# Reading a nanobody interface with an ester cyclase

The target is an ester cyclase from Thermomonosporaceae, possibly a single domain of it: MAVDGDAADAERLGDLLHDAFNAHDHAAEGVFTPDFRSHPLGTTGPEAVTRAWTALHAVHPEARVVVEDLLVDGDRAAVRTSVHGTGTPEPPTILEIVHTRDGRVAEVWGLTDLTSRTPPR

The starting binder is a nanobody: EVQLVESGGGLVQPGGSLRLSCAASGSIGGLNIQAWYRQAPGKGRELVAGISDSGSTGYADSVKGRFTISRDNAKNTLYLQMNSLRPEDTAVYYCAFHRLKRGSFGFEEYWGQGTLVTVSS

This is the structural model for those sequences.
């Protein structure tokens, strides 16, 4: 019999990640830990993320993050996401490892889309 | 590395106009939102206007119809045309670039030093 906790954990994390994108105007306290760490950016705290998403929604009010794949193991998840509603024709593939703590996103590692290796800009 | 330098602030009477400029150096790639923020004394920093790579724009309700954000890609310069200025528009105005380079939670963020706009008789 499947463990109900695993299904509840996956659903909870999916809801949390969706809420993180849609947390307009910096409602980060419910979604991210105060010491949230982004390893790809080398930053601490969620404010840069939430500010950027607020700006994105102001320009593209229909923008939505969709969790396309979610594999959960306790307080960790592997997540594949896409952003809809921005008019971007070929968004990069975004794959992330997320750690949660106390029901909030605490830490993220992400990969740059290798198939879209950016030419010198 | 993106460096941002604002100019164009100053003292203006109510009903007047100013044009702010933000010169950017460095390369811009990926999904970008370029934006103007402002911070009035004793208040938090708030989004004023944003523009995406596709040219889509968004505005705070308090400035719609009076302010216009635009971009000159050849000069790598962001503008904010401010018309019908009011005393409540008094603030330090900052330009910012939000650049998605490393996953959905990881926008790089670059700020200018700010330029003061004072609207007073």
């Amino acid at each position: 019999m499947a463990v109900d906790g695993d299904a509840a954990d996956a659903e909870r994390l999916g809801d949390l990640l969706h809420d993180a994108f849609n947390a307009h105007d910096h409602a980060a306290e419910g979604v991210f830990t105060p010491d949230f760490r982004s390893h790809p950016l080398g930053t601490t705290g969620p404010e840069a993320v939430t500010r950027a998403w607020t700006a994105l929604h102001a320009v593209h009010p229909e923008a939505r993050v969709v969790v396309e794949d979610l594999l959960v193991d306790g307080d960790r998840a592997a997540v594949r996401t896409s952003v809809h509603g921005t008019g971007t024709p070929e968004p990069p593939t975004i794959l992330e490892i997320v750690h949660t703590r106390d029901g909030r996103v605490a830490e993220v590692w992400g990969l740059t889309d290798l198939t879209s290796r950016t030419p010198p800009r | 590395e993106v460096q941002l330098v604002e100019s164009g602030g100053g003292l203006v009477q109510p009903g007047g106009s100013l044009r702010l400029s933000c010169a950017a150096s460095g390369s811009i790639g990926g999904l970008n939102i370029q934006a103007w923020y402002r911070q009035a004394p004793g208040k938090g920093r708030e989004l004023v206007a944003g523009i995406s790579d596709s040219g889509s724009t968004g505005y705070a309700d308090s400035v719609k119809g009076r302010f216009t954000i635009s971009r000159d890609n050849a000069k790598n310069t962001l503008y904010l045309q401010m018309n019908s200025l009011r005393p409540e528009d008094t603030a330090v105005y900052y330009c910012a670039f939000h650049r998605l380079k490393r996953g959905s939670f990881g926008f790089e963020e670059y700020w200018g030093q700010g330029t003061l706009v004072t609207v007073s008789s």

The nanobody's three binding loops, CDR1, CDR2 and CDR3, meet a largely helical site that includes the target's Arg51, Trp53, Val59 and His60. Numbering is sequential along each chain, with no antibody scheme. Both the structures and the verdicts on binding come from computation, not measurement. Each mutant is compared with the parent sequence, the best design up to that point.

## The helix face from Arg51 to His60

Q: Binder Gly29 in CDR1 has no steady target contact, and Gly50 in CDR2 grazes target Val59. What happens on changing glycine 29 to isoleucine and glycine 50 to tryptophan?

A: The mutant ranks far worse, with no reliable binding arrangement. Tryptophan may not fit beside the helix, though either mutation could be responsible.

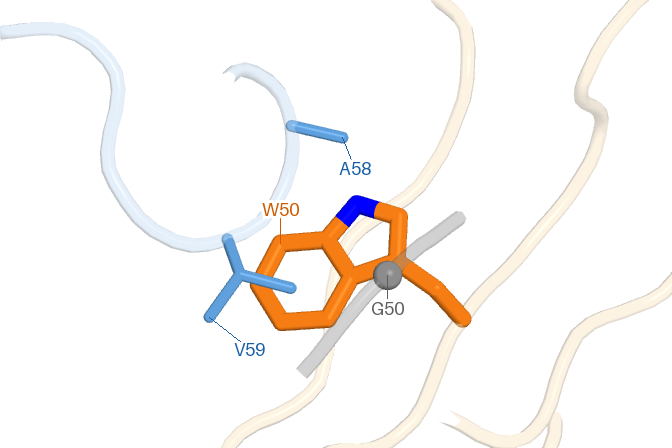
Glycine 50 to tryptophan near target Ala58 and Val59, with the old side chain gray, the new one orange and target residues blue. The close-ups each come from a single predicted structure, whose polar contacts are dashed; the description keeps to bonds found in a majority of the models.

Q: Binder Ser27 in CDR1 makes no lasting contact, while Gly58 in CDR2 brushes target Ala58 and Val59. How do serine 27 to glycine and glycine 58 to isoleucine fare?

A: They are predicted to weaken binding greatly, and the complex becomes uncertain. A branched side chain at 58 may crowd the helix.

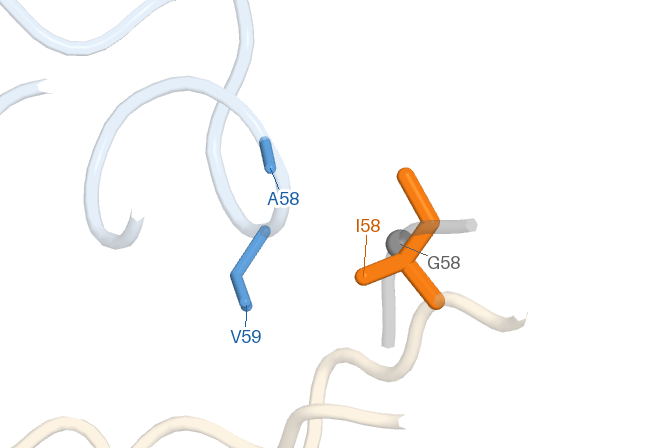
Glycine 58 to isoleucine beside target Ala58 and Val59.

Q: Binder His98 in CDR3 rests on target Arg51 and Ala52. What about histidine 98 to glutamate, with glycine 29 to serine away from the target?

A: The mutant ranks worse. Ser29 stays out of contact, Glu98 only skims Arg51, and binder Ile33 loses target Ala55. The ring's packing may be worth more than a nearby opposite charge.

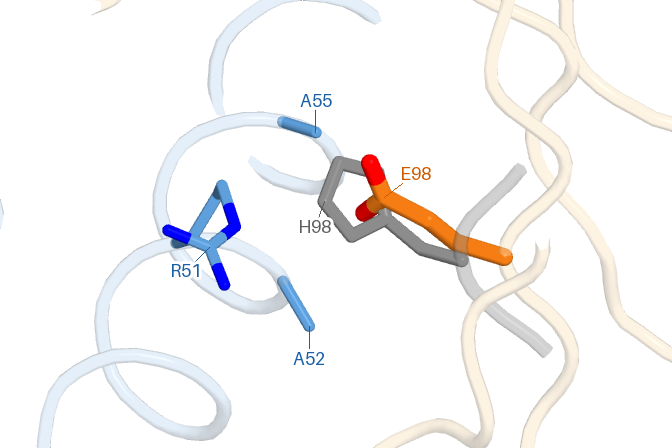
Histidine 98 to glutamate near target Arg51, Ala52 and Ala55.

Q: Binder Ser56 in CDR2 lightly meets target Val59 and His60, and Gly58 is similarly marginal. What follows from serine 56 to threonine and glycine 58 to arginine?

A: The modelled interaction gets much weaker. Both new residues pack on target Val59, and Arg58 reaches Pro61, but binder Tyr37 and His98 lose target Arg51. Bulk here may lever the nanobody away from established contacts.

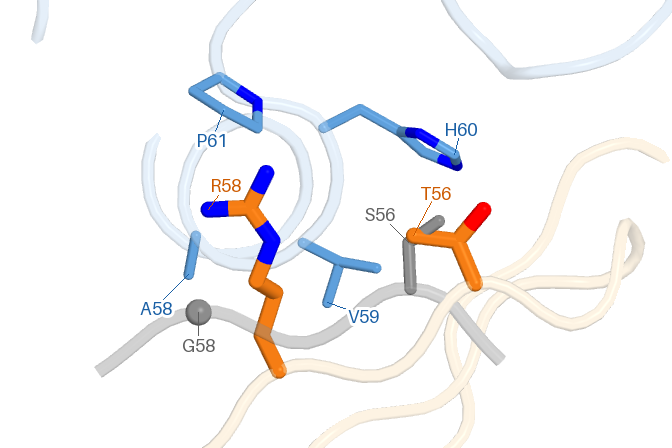
Glycine 58 to arginine and serine 56 to threonine, with target Ala58, Val59, His60 and Pro61.

Q: Binder Ile33 in CDR1 sits against target Ala55, Leu56 and Val59. How does isoleucine 33 to methionine do, alongside glycine 58 to lysine at the helix edge?

A: It comes out far behind in the prediction, without a dependable placement. Methionine may fit less snugly, but Gly58 is again a suspect.

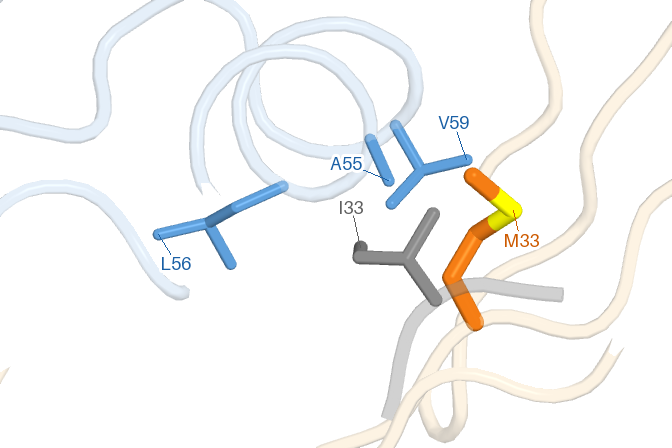
Isoleucine 33 to methionine against target Ala55, Leu56 and Val59.

## CDR3 and its surroundings

Q: In CDR3, binder Arg102 touches target Pro40, while Glu109 contacts Ala48 and forms a salt bridge with Arg51. What do arginine 102 to proline and glutamate 109 to leucine do?

A: They are predicted to diminish binding. Pro102 holds no steady contact and Leu109 hardly reaches Arg51. Losing the charge pair is a plausible cost, as is stiffening the loop.

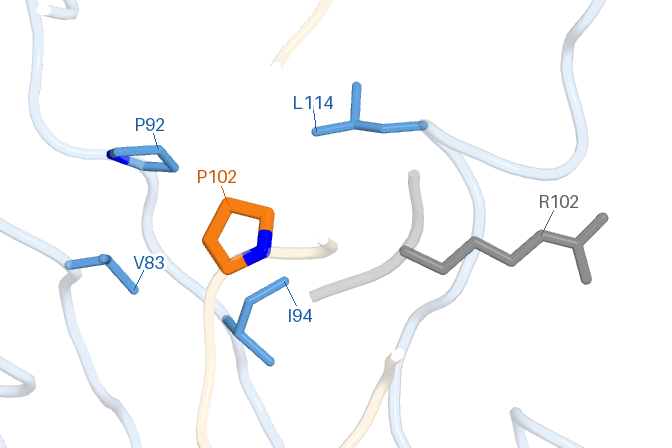
Arginine 102 to proline, with the old binder overlaid on the new pose, near target Val83, Pro92, Ile94 and Leu114.

Q: Binder Ser56 skims target His60, and Glu109 pairs with target Arg51. What about serine 56 to phenylalanine and glutamate 109 to isoleucine?

A: This mutant ranks far worse and has no trustworthy pose. Isoleucine cannot form the salt bridge, and a rigid ring at 56 may add strain.

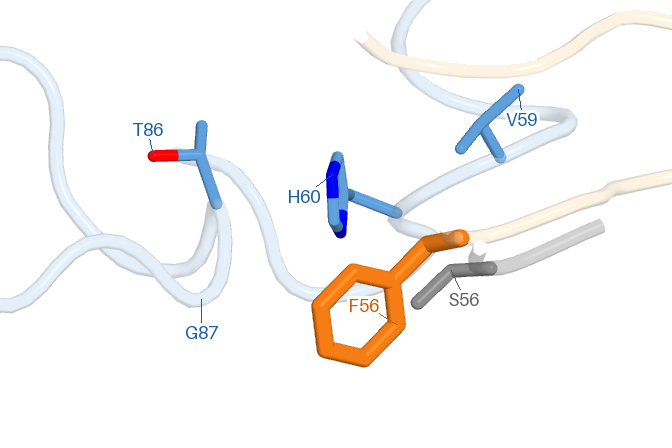
Serine 56 to phenylalanine near target Val59, His60, Thr86 and Gly87.

Q: In CDR3, binder Lys101 grazes target Thr112 and Glu108 lies on Leu41. What comes of lysine 101 to tyrosine and glutamate 108 to valine?

A: Predicted binding is about unchanged, and the parent sequence stays. Tyr101 meets target Leu114, while Val108 keeps Leu41 and adds Ser116. Neither original charge seems essential.

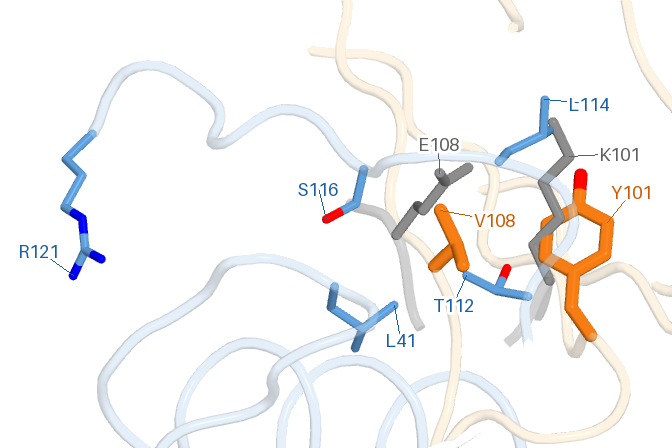
Lysine 101 to tyrosine and glutamate 108 to valine, with target Leu41, Thr112, Leu114, Ser116 and Arg121.

Q: In CDR3, binder Phe105 contacts target Leu17, Phe32, Val49, Glu96 and Val108, and Phe107 contacts Ala52 and Trp53. How do phenylalanine 105 to valine and phenylalanine 107 to leucine compare?

A: They rank about level and are not kept. The nanobody shifts, putting Val105 on target Pro40 and Leu111, while Leu107 retains Ala52. The new placement may offset the lost aromatic packing.

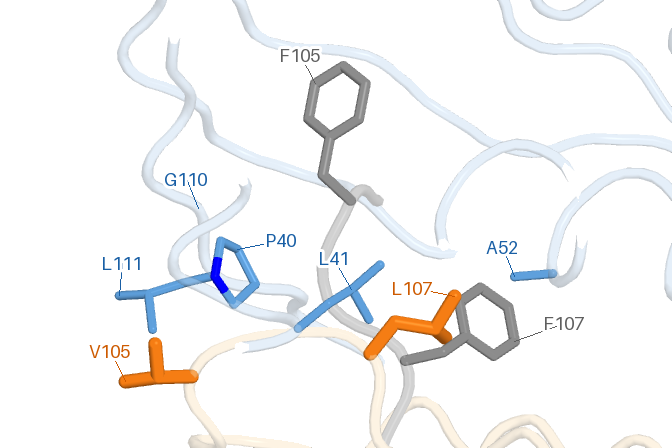
Phenylalanine 105 to valine and phenylalanine 107 to leucine, with the old binder overlaid on the new pose, near target Pro40, Leu41, Ala52 and Leu111.

Q: Binder Ser104 in CDR3 hydrogen-bonds through its backbone to target Trp53 and Glu96, and Ser56 brushes His60. What about serine 56 to methionine and serine 104 to threonine?

A: The pair is predicted to boost binding and enters the parent sequence. Met56 packs on target His60. Thr104 keeps the backbone bonds, adds hydrogen bonds to Thr81 and Glu96, and touches Phe21 and Val65. Its hydroxyl and methyl plausibly suit this mixed polar and oily pocket, though either mutation could supply the gain.

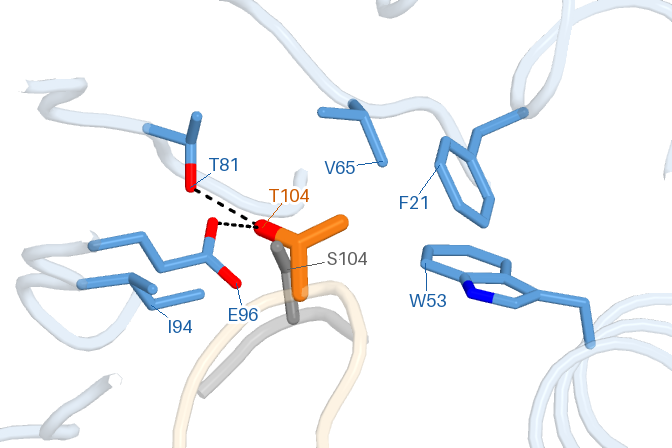
Serine 104 to threonine among target Phe21, Trp53, Val65, Thr81, Ile94 and Glu96.

Q: Binder Gly58 still skirts target Ala58 and Val59, and Phe107 covers Ala52 and Trp53. How do glycine 58 to glutamine and phenylalanine 107 to leucine fare?

A: The mutant falls far behind in the prediction, with no settled pose. Leu107 was tolerated earlier, albeit in a shifted complex, so suspicion falls mainly on replacing Gly58.

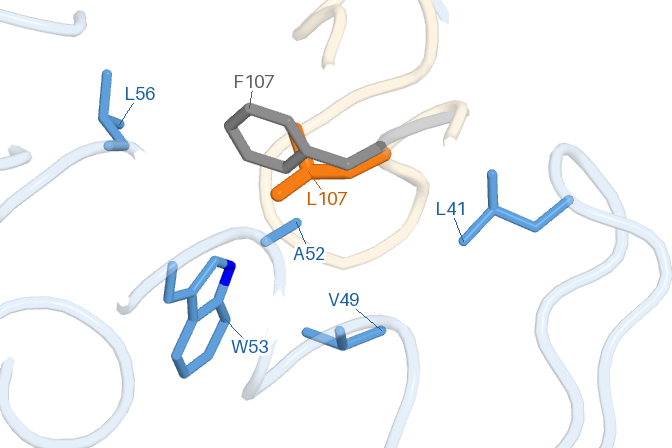
Phenylalanine 107 to leucine near target Leu41, Val49, Ala52, Trp53 and Leu56.

Q: Binder Gly103 in CDR3 makes a backbone hydrogen bond to target Thr112, and Glu109 pairs with Arg51. What happens with glycine 103 to proline and glutamate 109 to arginine?

A: Predicted binding weakens sharply, and no convincing complex emerges. Proline restricts the backbone, while Arg109 would face a like charge; either could be disruptive.

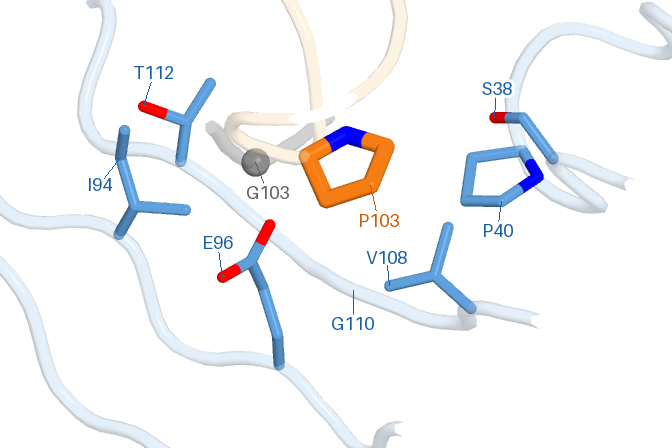
Glycine 103 to proline near target Pro40, Ile94, Glu96 and Thr112.

## The His60 rim and the hydrophobic pocket

Q: Binder Ile33 contacts target Ala55, Leu56 and Val59, while Ser52 in CDR2 packs against and hydrogen-bonds to His60. What about isoleucine 33 to valine and serine 52 to isoleucine?

A: The mutant ranks much worse. Val33 loses target Val59, and Ile52 packs on Val59 and His60 without the hydrogen bond. Added nonpolar contact apparently cannot repay those losses.

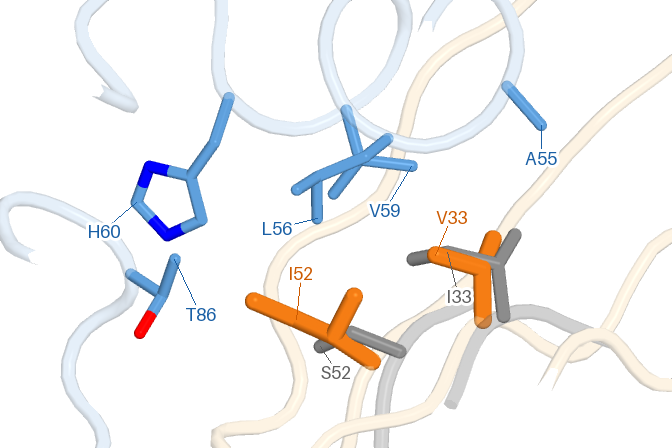
Isoleucine 33 to valine and serine 52 to isoleucine, with target Ala55, Leu56, Val59 and His60.

Q: In CDR3, binder Leu100 touches target Ile94, and Gly106 barely reaches Ser38 and Leu41. What do leucine 100 to arginine and glycine 106 to leucine bring?

A: The modelled interaction gets stronger, and both join the parent sequence. Arg100 lies on target Pro92, and Leu106 on Pro40, Leu41 and Val49. Filling that hydrophobic space may outweigh the loop's lost backbone bonds to target Thr112, although neither mutation is tested alone.

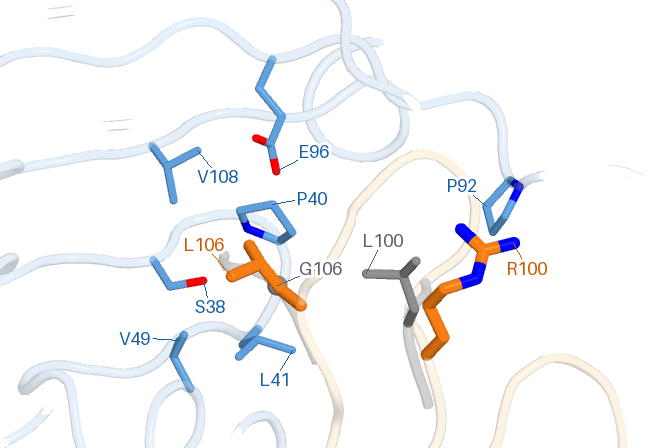
Glycine 106 to leucine and leucine 100 to arginine, with target Pro40, Leu41, Val49 and Pro92.

Q: Binder Phe105 now nestles among target Phe21, Trp53, Leu56, Val65, Val83 and Ile94, while Ile33 touches Leu56 and Val59. How do isoleucine 33 to alanine and phenylalanine 105 to tyrosine do?

A: They are predicted to diminish binding severely, leaving the pose unresolved. Alanine probably leaves a gap, and tyrosine may bury a hydroxyl among oily residues.

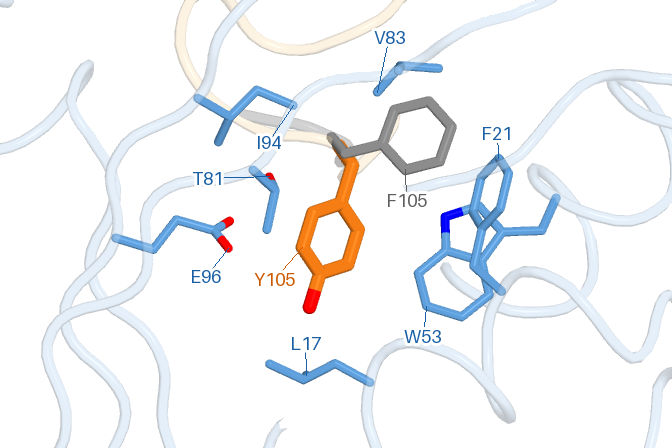
Phenylalanine 105 to tyrosine near target Phe21, Trp53, Val83 and Ile94.

Q: Binder Phe105 occupies that pocket, and Leu106 covers target Pro40, Leu41 and Val49. What about phenylalanine 105 to leucine and leucine 106 to valine?

A: The modelled interaction is much weaker. Leu105 stays in the pocket but loses target Leu56 and Val83, and Val106 loses Val49. In this pose, the smaller pair likely underfills the site despite an added backbone bond to target Glu96.

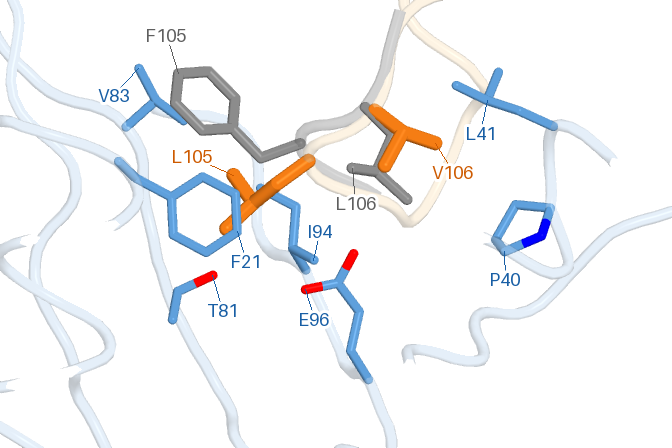
Phenylalanine 105 to leucine and leucine 106 to valine, with target Phe21, Pro40, Leu41, Val83 and Ile94.

Q: Neither binder Leu31 in CDR1 nor Asp53 in CDR2 steadily touches the target. What follows from leucine 31 to tryptophan and aspartate 53 to serine?

A: The mutant comes out ahead in the prediction and becomes the parent sequence. Trp31 spans target Leu56, His60, Thr86 and Thr88, probably reaching surface that leucine could not. Ser53 remains out of contact but could help indirectly, since binder Ser54 gains a hydrogen bond to the backbone of target Thr86.

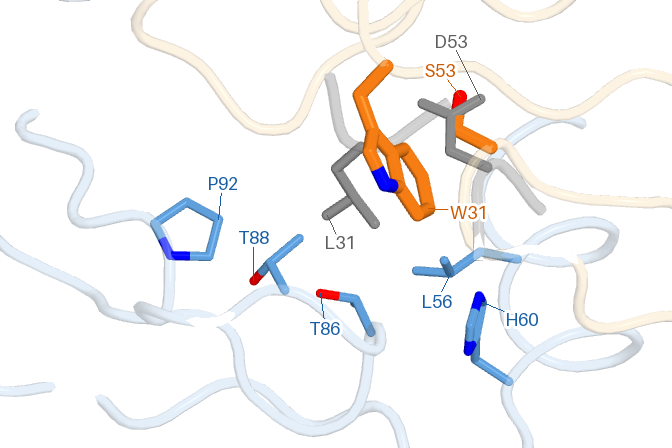
Leucine 31 to tryptophan and aspartate 53 to serine, with target Leu56, His60, Thr86 and Thr88.

Q: Binder Ile51 in CDR2 grazes target Val59, and Leu106 rests on Pro40, Leu41 and Val49. How do isoleucine 51 to leucine and leucine 106 to phenylalanine fare?

A: They rank worse. Leu51 remains peripheral and Phe106 adds target Val108, while binder Ser52 stops packing on His60. The contacts do not clearly explain the decline.

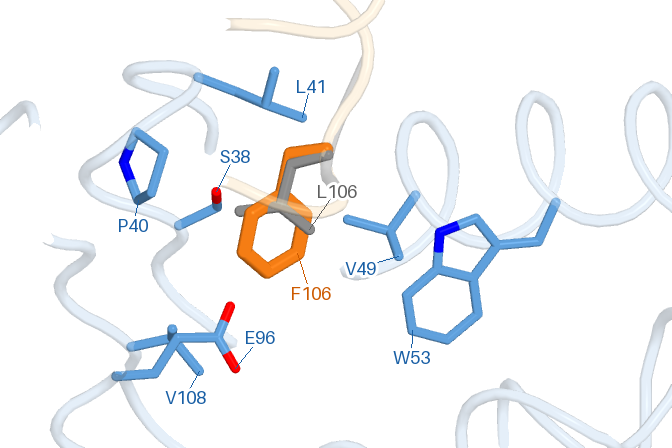
Leucine 106 to phenylalanine near target Pro40, Leu41, Val49 and Val108.

## The whole interface

The best design carries Trp31, Ser53, Met56, Arg100, Thr104 and Leu106. It ranks far better than the start and has a confidently predicted interface: EVQLVESGGGLVQPGGSLRLSCAASGSIGGWNIQAWYRQAPGKGRELVAGISSSGMTGYADSVKGRFTISRDNAKNTLYLQMNSLRPEDTAVYYCAFHRRKRGTFLFEEYWGQGTLVTVSS

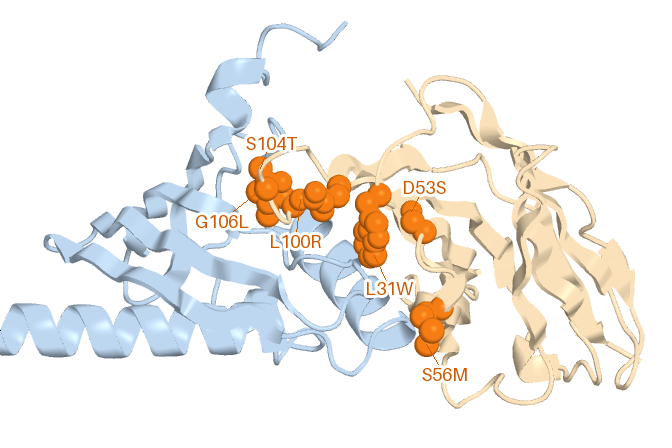
The final complex, with the target pale blue, the binder pale orange and side chains that differ from the start as orange spheres.

The predictions favor a hydrophobic CDR3 core: binder Phe105 among target Phe21, Leu56, Val83, Pro92 and Ile94, Leu106 over Pro40, Leu41 and Val49, and Phe107 on Ala52 and Trp53. Binder Thr104 ends up against target Pro40. Along the helix, they favor binder Ile33 on target Ala55 and Leu56, with Tyr37, His98 and Trp111 around target Arg51 and acidic Glu109 pairing with it. Target His60 is best served by the binder's broad Trp31, small hydrogen-bonding Ser52 and flexible Met56.

Because the mutations come in pairs, individual lessons remain inferences. The predictions argue against enlarging binder Gly58, replacing Ile33, giving up the Glu109 salt bridge, putting proline at 102 or 103, or shrinking Phe105 and Leu106 together.